# Fitting a nanobody to a Chthonomonas amidophosphoribosyltransferase

A surface built from helices and loops poses a mixed chemical problem. A binder must cover its nonpolar patches while finding partners for any polar groups that it cuts off from water. The surface here belongs to a predicted amidophosphoribosyltransferase from Chthonomonas, possibly a single domain of the protein, and the binder is a nanobody. All structures and outcomes below are model predictions, untested by experiment.

Target sequence: MKVDVKAFAALCFHGLLDLVYPPKCLLCGTLLPEGALCTACIASFETLQPPFCVRCGAPTLKASSWCLQCAAGEVPAWDWSFAFGRYSGGLREAIHRLKYGGSTSLAAPLAHLLANAFHVGAIPEDALQIGNLAFDIVVPVPLHPKRLRQRGYNQSERIAFYFAKEKGWRLETRGLRRVRFAGPQTRLGAAARRENVVGAFEVTEPERFRGLSVVLVDDVITTGSTLGEIAKLLKQAGAARIWVLAVARD

Starting nanobody: QVQLVESGGGLVQAGGSLRLSCAASGFTISNYFTRWYRQAPGKEREWVAAINPGGDRTYYADSVKGRFTISRDNAKNTVYLQMNSLKPEDTAVYYCNVLVQLRLYLFYQYWGQGTQVTVSA

Predicted starting complex, target first:
Amino acid sequence: MKVDVKAFAALCFHGLLDLVYPPKCLLCGTLLPEGALCTACIASFETLQPPFCVRCGAPTLKASSWCLQCAAGEVPAWDWSFAFGRYSGGLREAIHRLKYGGSTSLAAPLAHLLANAFHVGAIPEDALQIGNLAFDIVVPVPLHPKRLRQRGYNQSERIAFYFAKEKGWRLETRGLRRVRFAGPQTRLGAAARRENVVGAFEVTEPERFRGLSVVLVDDVITTGSTLGEIAKLLKQAGAARIWVLAVARD
Amino acid sequence: QVQLVESGGGLVQAGGSLRLSCAASGFTISNYFTRWYRQAPGKEREWVAAINPGGDRTYYADSVKGRFTISRDNAKNTVYLQMNSLKPEDTAVYYCNVLVQLRLYLFYQYWGQGTQVTVSA
């Protein structure tokens, strides 16, 4: 381990409190020099691997193929999708604590994992290709005001903030809102989930999206109904390109 | 050249045992987390087990706990997966994976080509 002298000095200046209250992995409790997730817990996450659908980005079994939904004509409005990992095990626990446990300190490590996973095959060419993509704005999936009061923050907005900061892209939190509260979508079938999200969102300021390339960020992709409805509305507002990103995919 | 070569796969009866090997060349395997993954026909690749650089901590998926043991021989630069009490659902191609941390929350992965394990009823 190499230690930057200036980083070490800053760590020592602020680290007196950390010696009394050292940072710990929020999943296993292991002491950390920095961050909120240890390498062992991250190593246990089931990361999503190629191949991906050539149309929508969903995981597939065959390279250079469309996933079952796209092949069946259920092509989403977005241009590509990506998730860091599978919504299971430790990654599900981390997201659950971010959503419900008030552990907002998890947003940064999860966002950095997502941002860095664009670099599939990190070094050499694939990482450079993904890292050279530029988007105009990063847009979080909005949370209904009632849910925001219950939870105290929008976890997707927290993830989007750190993701945008890591990429050097502008965060846009205005002009898109959720206007209809709906119950948990896991209790509905796929068709009912699709109908449940229609009319649930509104683009109030379409000029914020017109002609722009957009990264739409959520914590988890499940059926994709929510993200698909938002992507449709953003395209209608004139967005030029939409990629959907999430920490996990179910 | 960085390479991971899996070996030791084959056909085995349910309840039997196999030991898989992952031989590393071009780097020192004990500097990194090493993991085993598997992919059954028609399924996505899934994590199975991991060993940390120190070798003193091992981790297992719930589906294999108590039956599989990951270990390492530093002199041979090789990681092993001892698979006992094998079940037909353990049938898969098994992959060795090395996780390299380039910076905080930035990881690169090396993959082997895999070795087939087939467990007959």

Residues are numbered sequentially along each chain, without an antibody numbering scheme. Each mutant is compared with the parent, the best design up to that point.

## CDR1 and the middle of CDR3

The first mutant has leucine in place of Arg35, in the binder's CDR1, and isoleucine in place of Tyr105, in CDR3. The starting design has no reliable docked position, so neither old residue has known contacts. Together, the replacements are predicted to impair binding. The mutant also lacks a dependable pose, leaving no contacts to explain the result, and it is set aside.

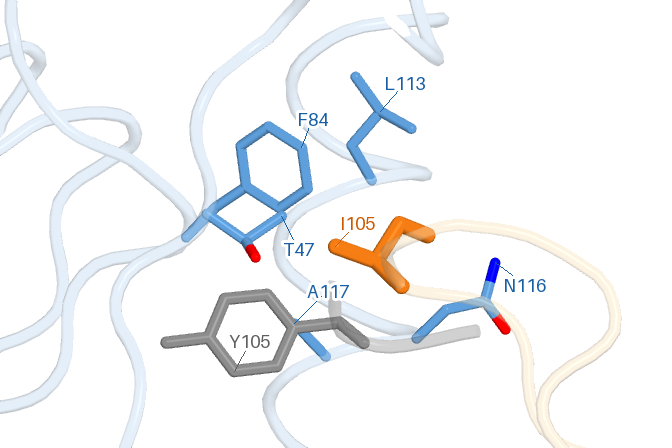
Isoleucine (new side chain, orange) in place of Tyr105 (old side chain, gray), with target residues Thr47, Phe84, Leu113 and Asn116 in blue. Dashes in these pictures mark polar contacts in a single prediction; the description keeps to bonds found in a majority of the models.

The next mutant has methionine in place of Leu106, another CDR3 residue without assigned contacts. With methionine in place, predicted binding rises. The complex now takes a defined arrangement, with Met106 against the target's Asn116, His119 and Val120. An unbranched, flexible chain may follow this surface more easily than leucine does. This mutant becomes the parent.

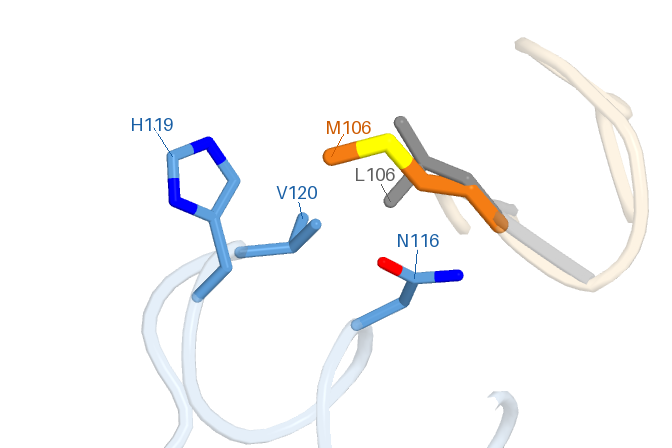
Methionine in place of Leu106, with target residues Asn116, His119 and Val120.

Leucine in place of Arg35 is now tried alone. In the parent, the arginine rests on the target's Ala43 and hydrogen-bonds to its backbone. The mutant is expected to bind far worse, and it no longer docks convincingly. Leucine retains considerable bulk but offers no polar group, probably a poor combination beside exposed backbone. Arginine is retained.

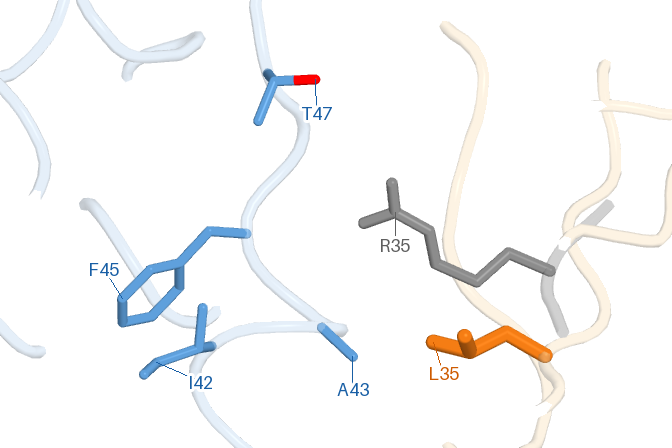
Leucine in place of Arg35, with target residues Ile42, Ala43, Phe45 and Thr47.

In CDR3, arginine is put in place of Leu104, which lies against Glu34 and Gly35 of a target loop. The replacement greatly impairs predicted binding, and no trustworthy pose remains. A nearby glutamate might seem to invite a positive charge, but the leucine apparently supplies a close nonpolar fit that arginine cannot. The parent is unchanged.

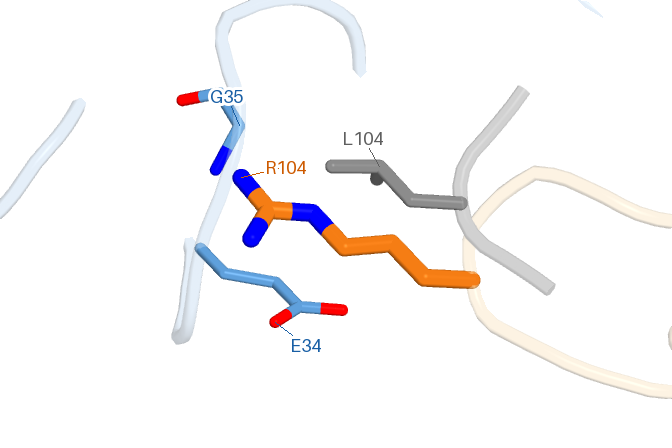
Arginine in place of Leu104, with target residues Glu34 and Gly35.

The neighboring position receives leucine in place of Tyr105. This tyrosine hydrogen-bonds to the backbone of target Ala36 and contacts Ile42, Pro109, His112 and Leu113, while its own backbone bonds to target Asn116. With leucine in place, predicted binding falls steeply and the docking becomes uncertain. Hydrophobicity alone seems insufficient, since leucine lacks both the broad ring and the hydroxyl. Tyrosine stays.

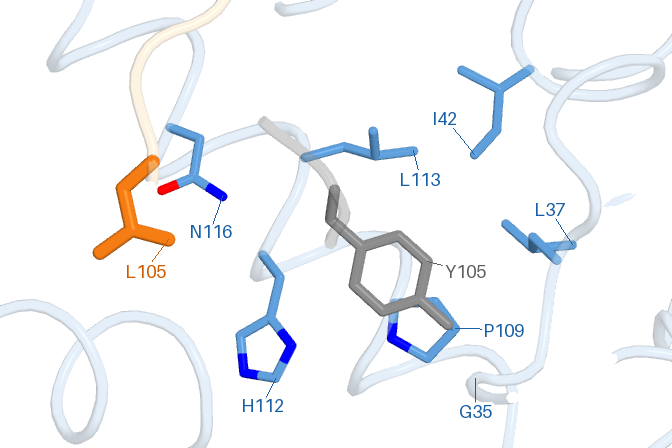
Leucine in place of Tyr105, with target residues including Ile42, Pro109, His112 and Leu113.

## The face around target Ala43

Serine in place of Arg35 removes the long side chain that hydrogen-bonds to the backbone of target Ala43. This mutant is predicted to bind better and becomes the parent. Ser35 only grazes Ala43, but the binder's framework Tyr37 takes over the backbone hydrogen bond and also contacts target Ser44. Binder Glu44 moves onto target Ser88, giving up its contact with Pro59 and its salt bridge with Arg86, and binder Trp47 leaves target Glu46. A small polar residue probably gives the framework room to settle in a way that leucine does not.

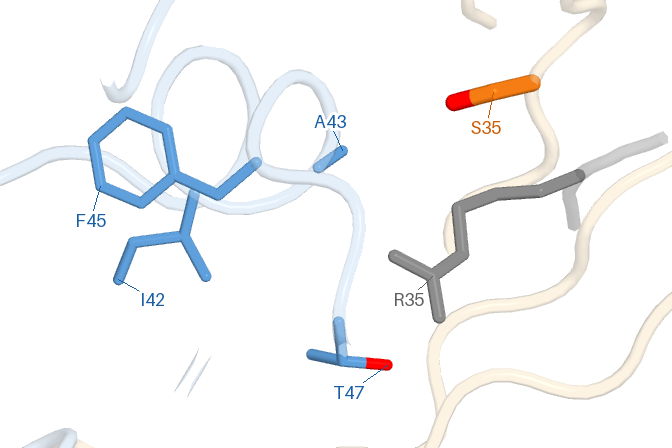
Serine in place of Arg35, with target residues Ile42, Ala43, Phe45 and Thr47.

The next mutant combines aspartate in place of Phe33, in CDR1, with tyrosine in place of Arg57, in CDR2. Phe33 covers the target's Thr39, Ala40 and Ala43, whereas Arg57 merely brushes Thr30. The pair is predicted to impair binding severely, leaving no credible pose, and neither is kept. Putting a charge on a largely nonpolar helix face is a plausible cause, although the two effects cannot be separated.

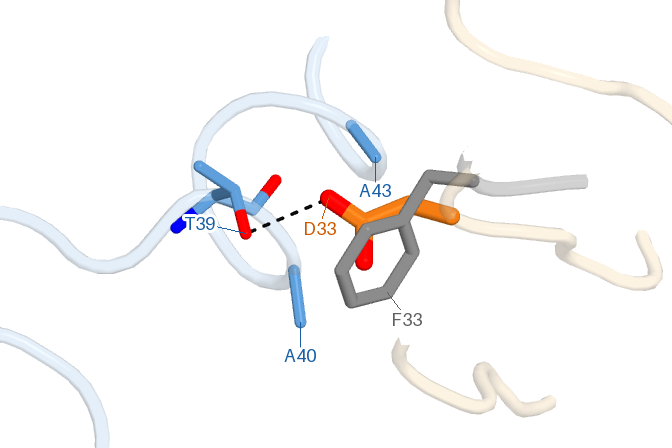
Aspartate in place of Phe33, with target residues Thr39, Ala40 and Ala43.

## CDR3 along target Leu113 and Asn116

Tyrosine in place of Phe107 adds a hydroxyl to a ring that contacts the target's Ile42, Thr47, Phe84 and Leu113. With tyrosine in place, predicted binding rises sharply, and this mutant becomes the parent. Tyr107 keeps only Ile42 and Leu113, while binder Tyr105 loses its contact with Ile42 and its backbone bond to Asn116. The hydroxyl might suit a partly exposed location, but it gains no hydrogen bond to the target, and the contacts do not explain the improvement.

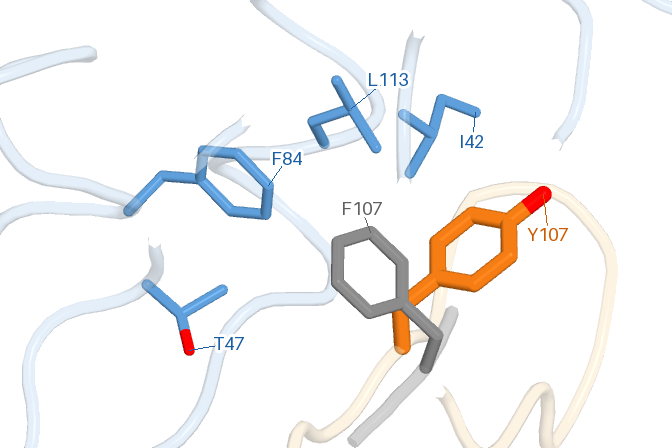
Tyrosine in place of Phe107, with target residues Ile42, Thr47, Phe84 and Leu113.

Lysine is next put in place of Arg103, which hydrogen-bonds to target Asn116. The mutant is expected to bind about equally well. Lys103 makes only glancing contact with Asn116, which suggests that the hydrogen bond is dispensable when a long, positively charged side chain remains. With nothing gained, the parent keeps arginine.

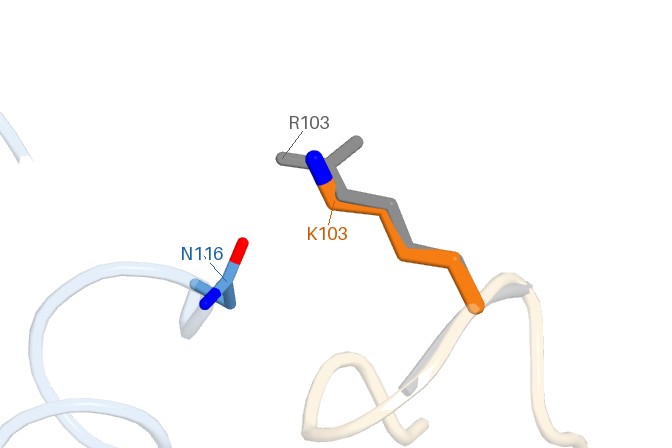
Lysine in place of Arg103, with target residue Asn116.

Two replacements follow together: proline in place of Leu104, which contacts target Glu34 and Gly35, and valine in place of Met106, which in this parent contacts target Asn116 and Phe118. They greatly impair predicted binding and are discarded. Val106 keeps both partners, but Pro104 has no lasting contact. Binder Arg103 and Tyr105 lose their hydrogen bonds, and Tyr105 leaves target Pro109. New contacts from Tyr105 to target Asn116 and from binder Tyr108 to target Gln49 do not compensate. Proline may distort the loop, though valine could also contribute.

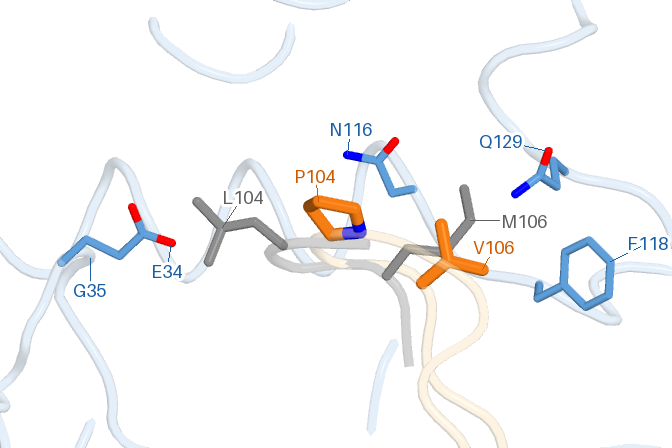
Proline in place of Leu104 and valine in place of Met106, with target residues including Glu34, Gly35, Asn116 and Phe118.

Arginine is then tried in place of Tyr105, which still bonds to the backbone of target Ala36 and lies on Pro109, His112 and Leu113. With arginine in place, predicted binding drops steeply and the binder has no well-defined position. Arginine can donate hydrogen bonds, but a flexible, charged chain is probably a poor substitute for a ring on this surface. The parent stands.

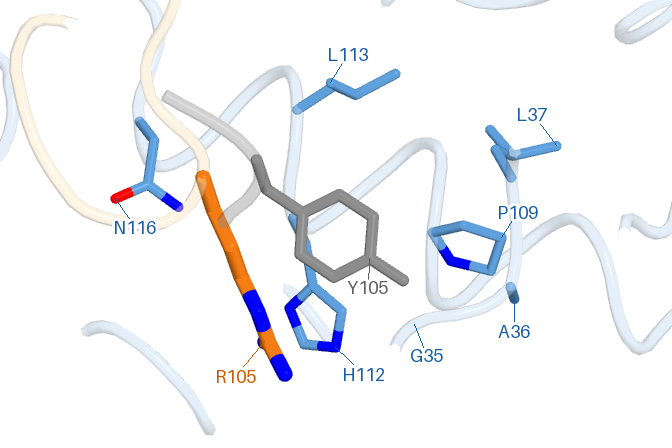
Arginine in place of Tyr105, with target residues including Ala36, Pro109, His112 and Leu113.

Asparagine in place of Arg103 puts a short, neutral side chain where arginine bonds to target Asn116. The mutant is predicted to bind much worse and is dropped. Asn103 makes no stable contact, binder Leu99 leaves target Ala43, and Tyr105 loses its bond to target Ala36. Since lysine is tolerated, length, positive charge or both may help hold the loop in position.

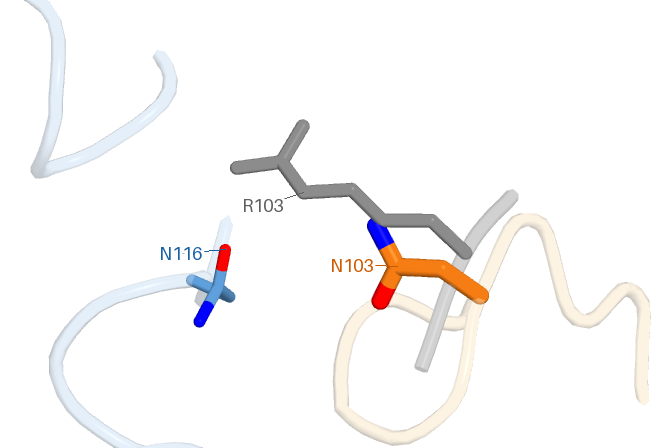
Asparagine in place of Arg103, with target residue Asn116.

Serine in place of Leu104 shrinks the side chain that meets target Glu34 and Gly35. This replacement impairs predicted binding, so leucine stays. Ser104 leaves that loop and only skims target Asn116. Binder Tyr105 gains a contact with Asn116, but both it and Arg103 lose their hydrogen bonds. Leucine's fit against the target loop seems to keep its neighbors aligned.

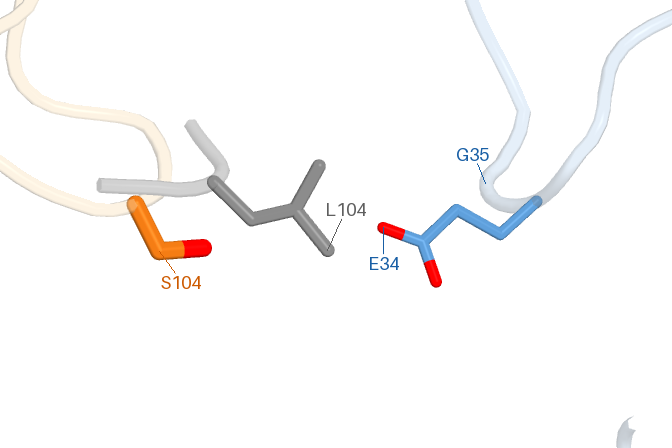
Serine in place of Leu104, with target residues Glu34 and Gly35.

## The far end of CDR3 and its surroundings

The next mutant has aspartate in place of Tyr105 and proline in place of Tyr108. The first tyrosine spans target Ala36, Pro109, His112 and Leu113, and the second rests on target Phe118 and Val120. With both replacements in place, predicted binding falls greatly and no reliable pose survives, so neither is kept. The other results at position 105 suggest that losing its ring could be enough, but proline's share is unknown.

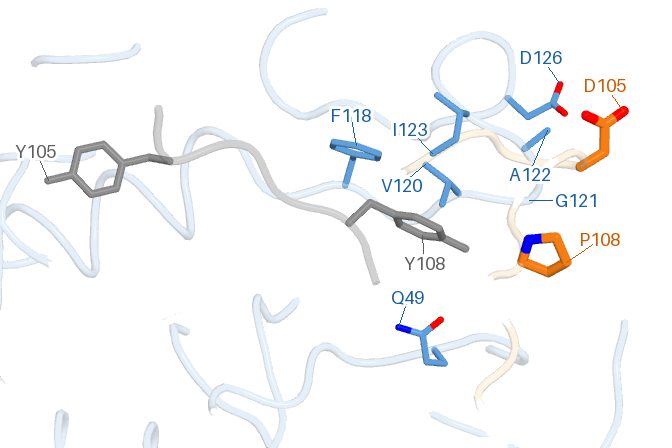
Aspartate in place of Tyr105 and proline in place of Tyr108, with target residues including Gln49, Phe118 and Val120.

Glutamate is put in place of Gln109, which hydrogen-bonds to the backbone of target Phe45 and Thr47, and also bonds to and lies against the Thr47 side chain. The mutant is expected to bind far worse, with no dependable docking. Glutamate has nearly the same shape but cannot donate hydrogen bonds to backbone carbonyls, and its charge may also be repelled by target Glu46. Glutamine is retained.

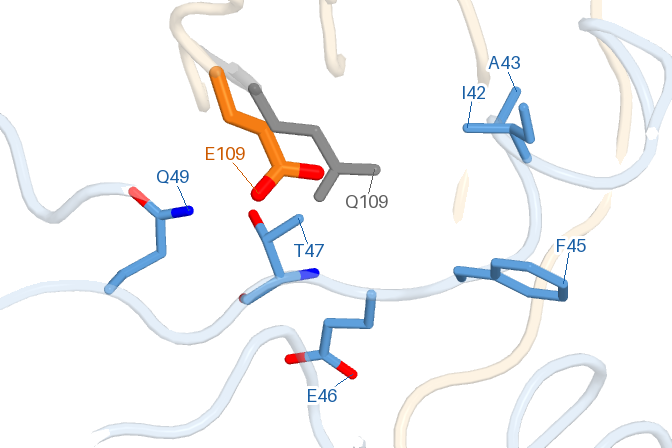
Glutamate in place of Gln109, with target residues including Phe45, Glu46 and Thr47.

Phenylalanine in place of Tyr108 removes the hydroxyl from the ring lying on target Phe118 and Val120. This has essentially no effect on predicted binding, and the parent is unchanged. Phe108 touches Val120 only lightly, suggesting that neither the hydroxyl nor close packing here contributes much.

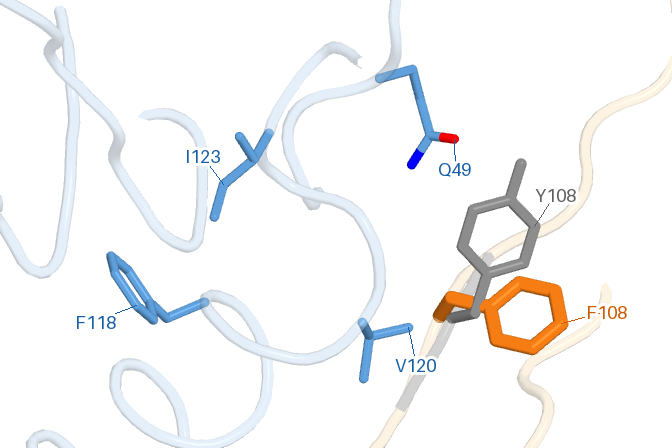
Phenylalanine in place of Tyr108, with target residues Gln49, Phe118, Val120 and Ile123.

Another mutant pairs valine in place of Thr34, a CDR1 residue with no persistent target contact, with leucine in place of Tyr108, the ring on target Phe118 and Val120. With the two in place, predicted binding rises, and both are carried forward. Val34 still makes no steady contact, and Leu108 just reaches Val120, so the contacts do not account for the gain. Better packing within the nanobody is possible, but neither replacement can be credited alone.

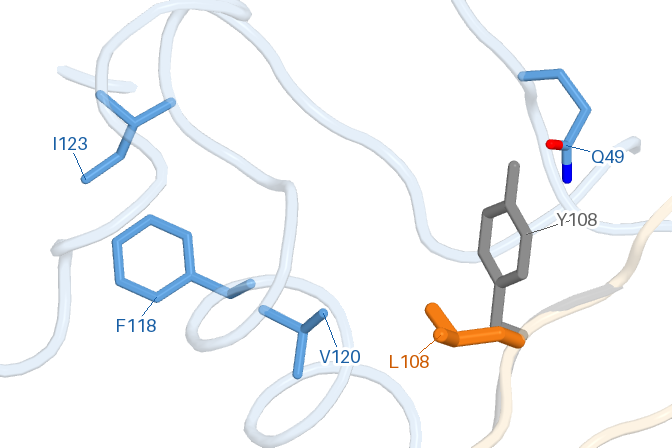
Leucine in place of Tyr108, with target residues Gln49, Phe118, Val120 and Ile123.

## The assembled interface

This last mutant is the best design overall. It carries Val34, Ser35, Met106, Tyr107 and Leu108, has a confidently modelled interface, and is predicted to bind far better than the starting nanobody.

Final nanobody: QVQLVESGGGLVQAGGSLRLSCAASGFTISNYFVSWYRQAPGKEREWVAAINPGGDRTYYADSVKGRFTISRDNAKNTVYLQMNSLKPEDTAVYYCNVLVQLRLYMYLQYWGQGTQVTVSA

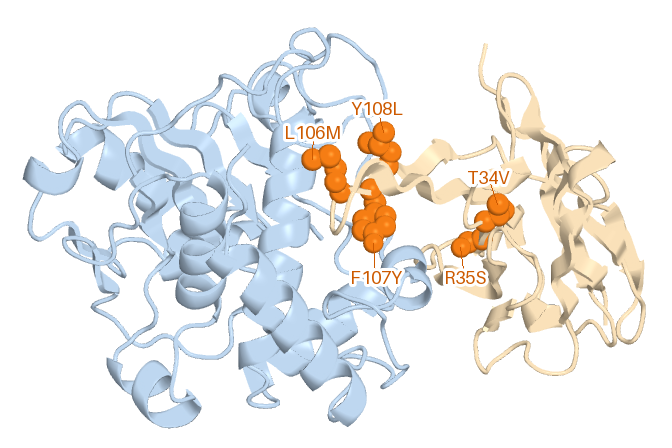
The final complex, with the target in pale blue, the binder in pale orange and the side chains that differ from the start as orange spheres.

The predictions favor a CDR3 that combines nonpolar packing with hydrogen bonds to the target's backbone. Binder Tyr105 does both, covering target Pro109, His112 and Leu113 while bonding to Ala36, and binder Gln109 supplies a neutral amide for target Phase45 and Thr47. Between them, flexible Met106 suits target Asn116 and Val120, and tyrosine is preferred to phenylalanine at 107, against target Ile42 and Leu113. Position 103 favors a long, positive side chain and 104 favors leucine, while 108 need not be aromatic.

Around target Ala43, the models favor a small polar residue at binder position 35, with Tyr37 bonding to the backbone and Phe33 and Leu99 providing nonpolar cover. The framework extends this face: binder Glu44 forms a salt bridge with target Arg92, and binder Arg45, Trp47 and Trp111 lie along target Ser44, Glu46 and Gln49, although these positions were not varied.

The choices to avoid, on these predictions, are leucine at binder position 35, a short neutral residue at 103, arginine or serine at 104, loss of the tyrosine at 105 and a negative charge at 109. Aspartate at 33 and proline within CDR3 are also suspect, though each was tried only alongside another replacement.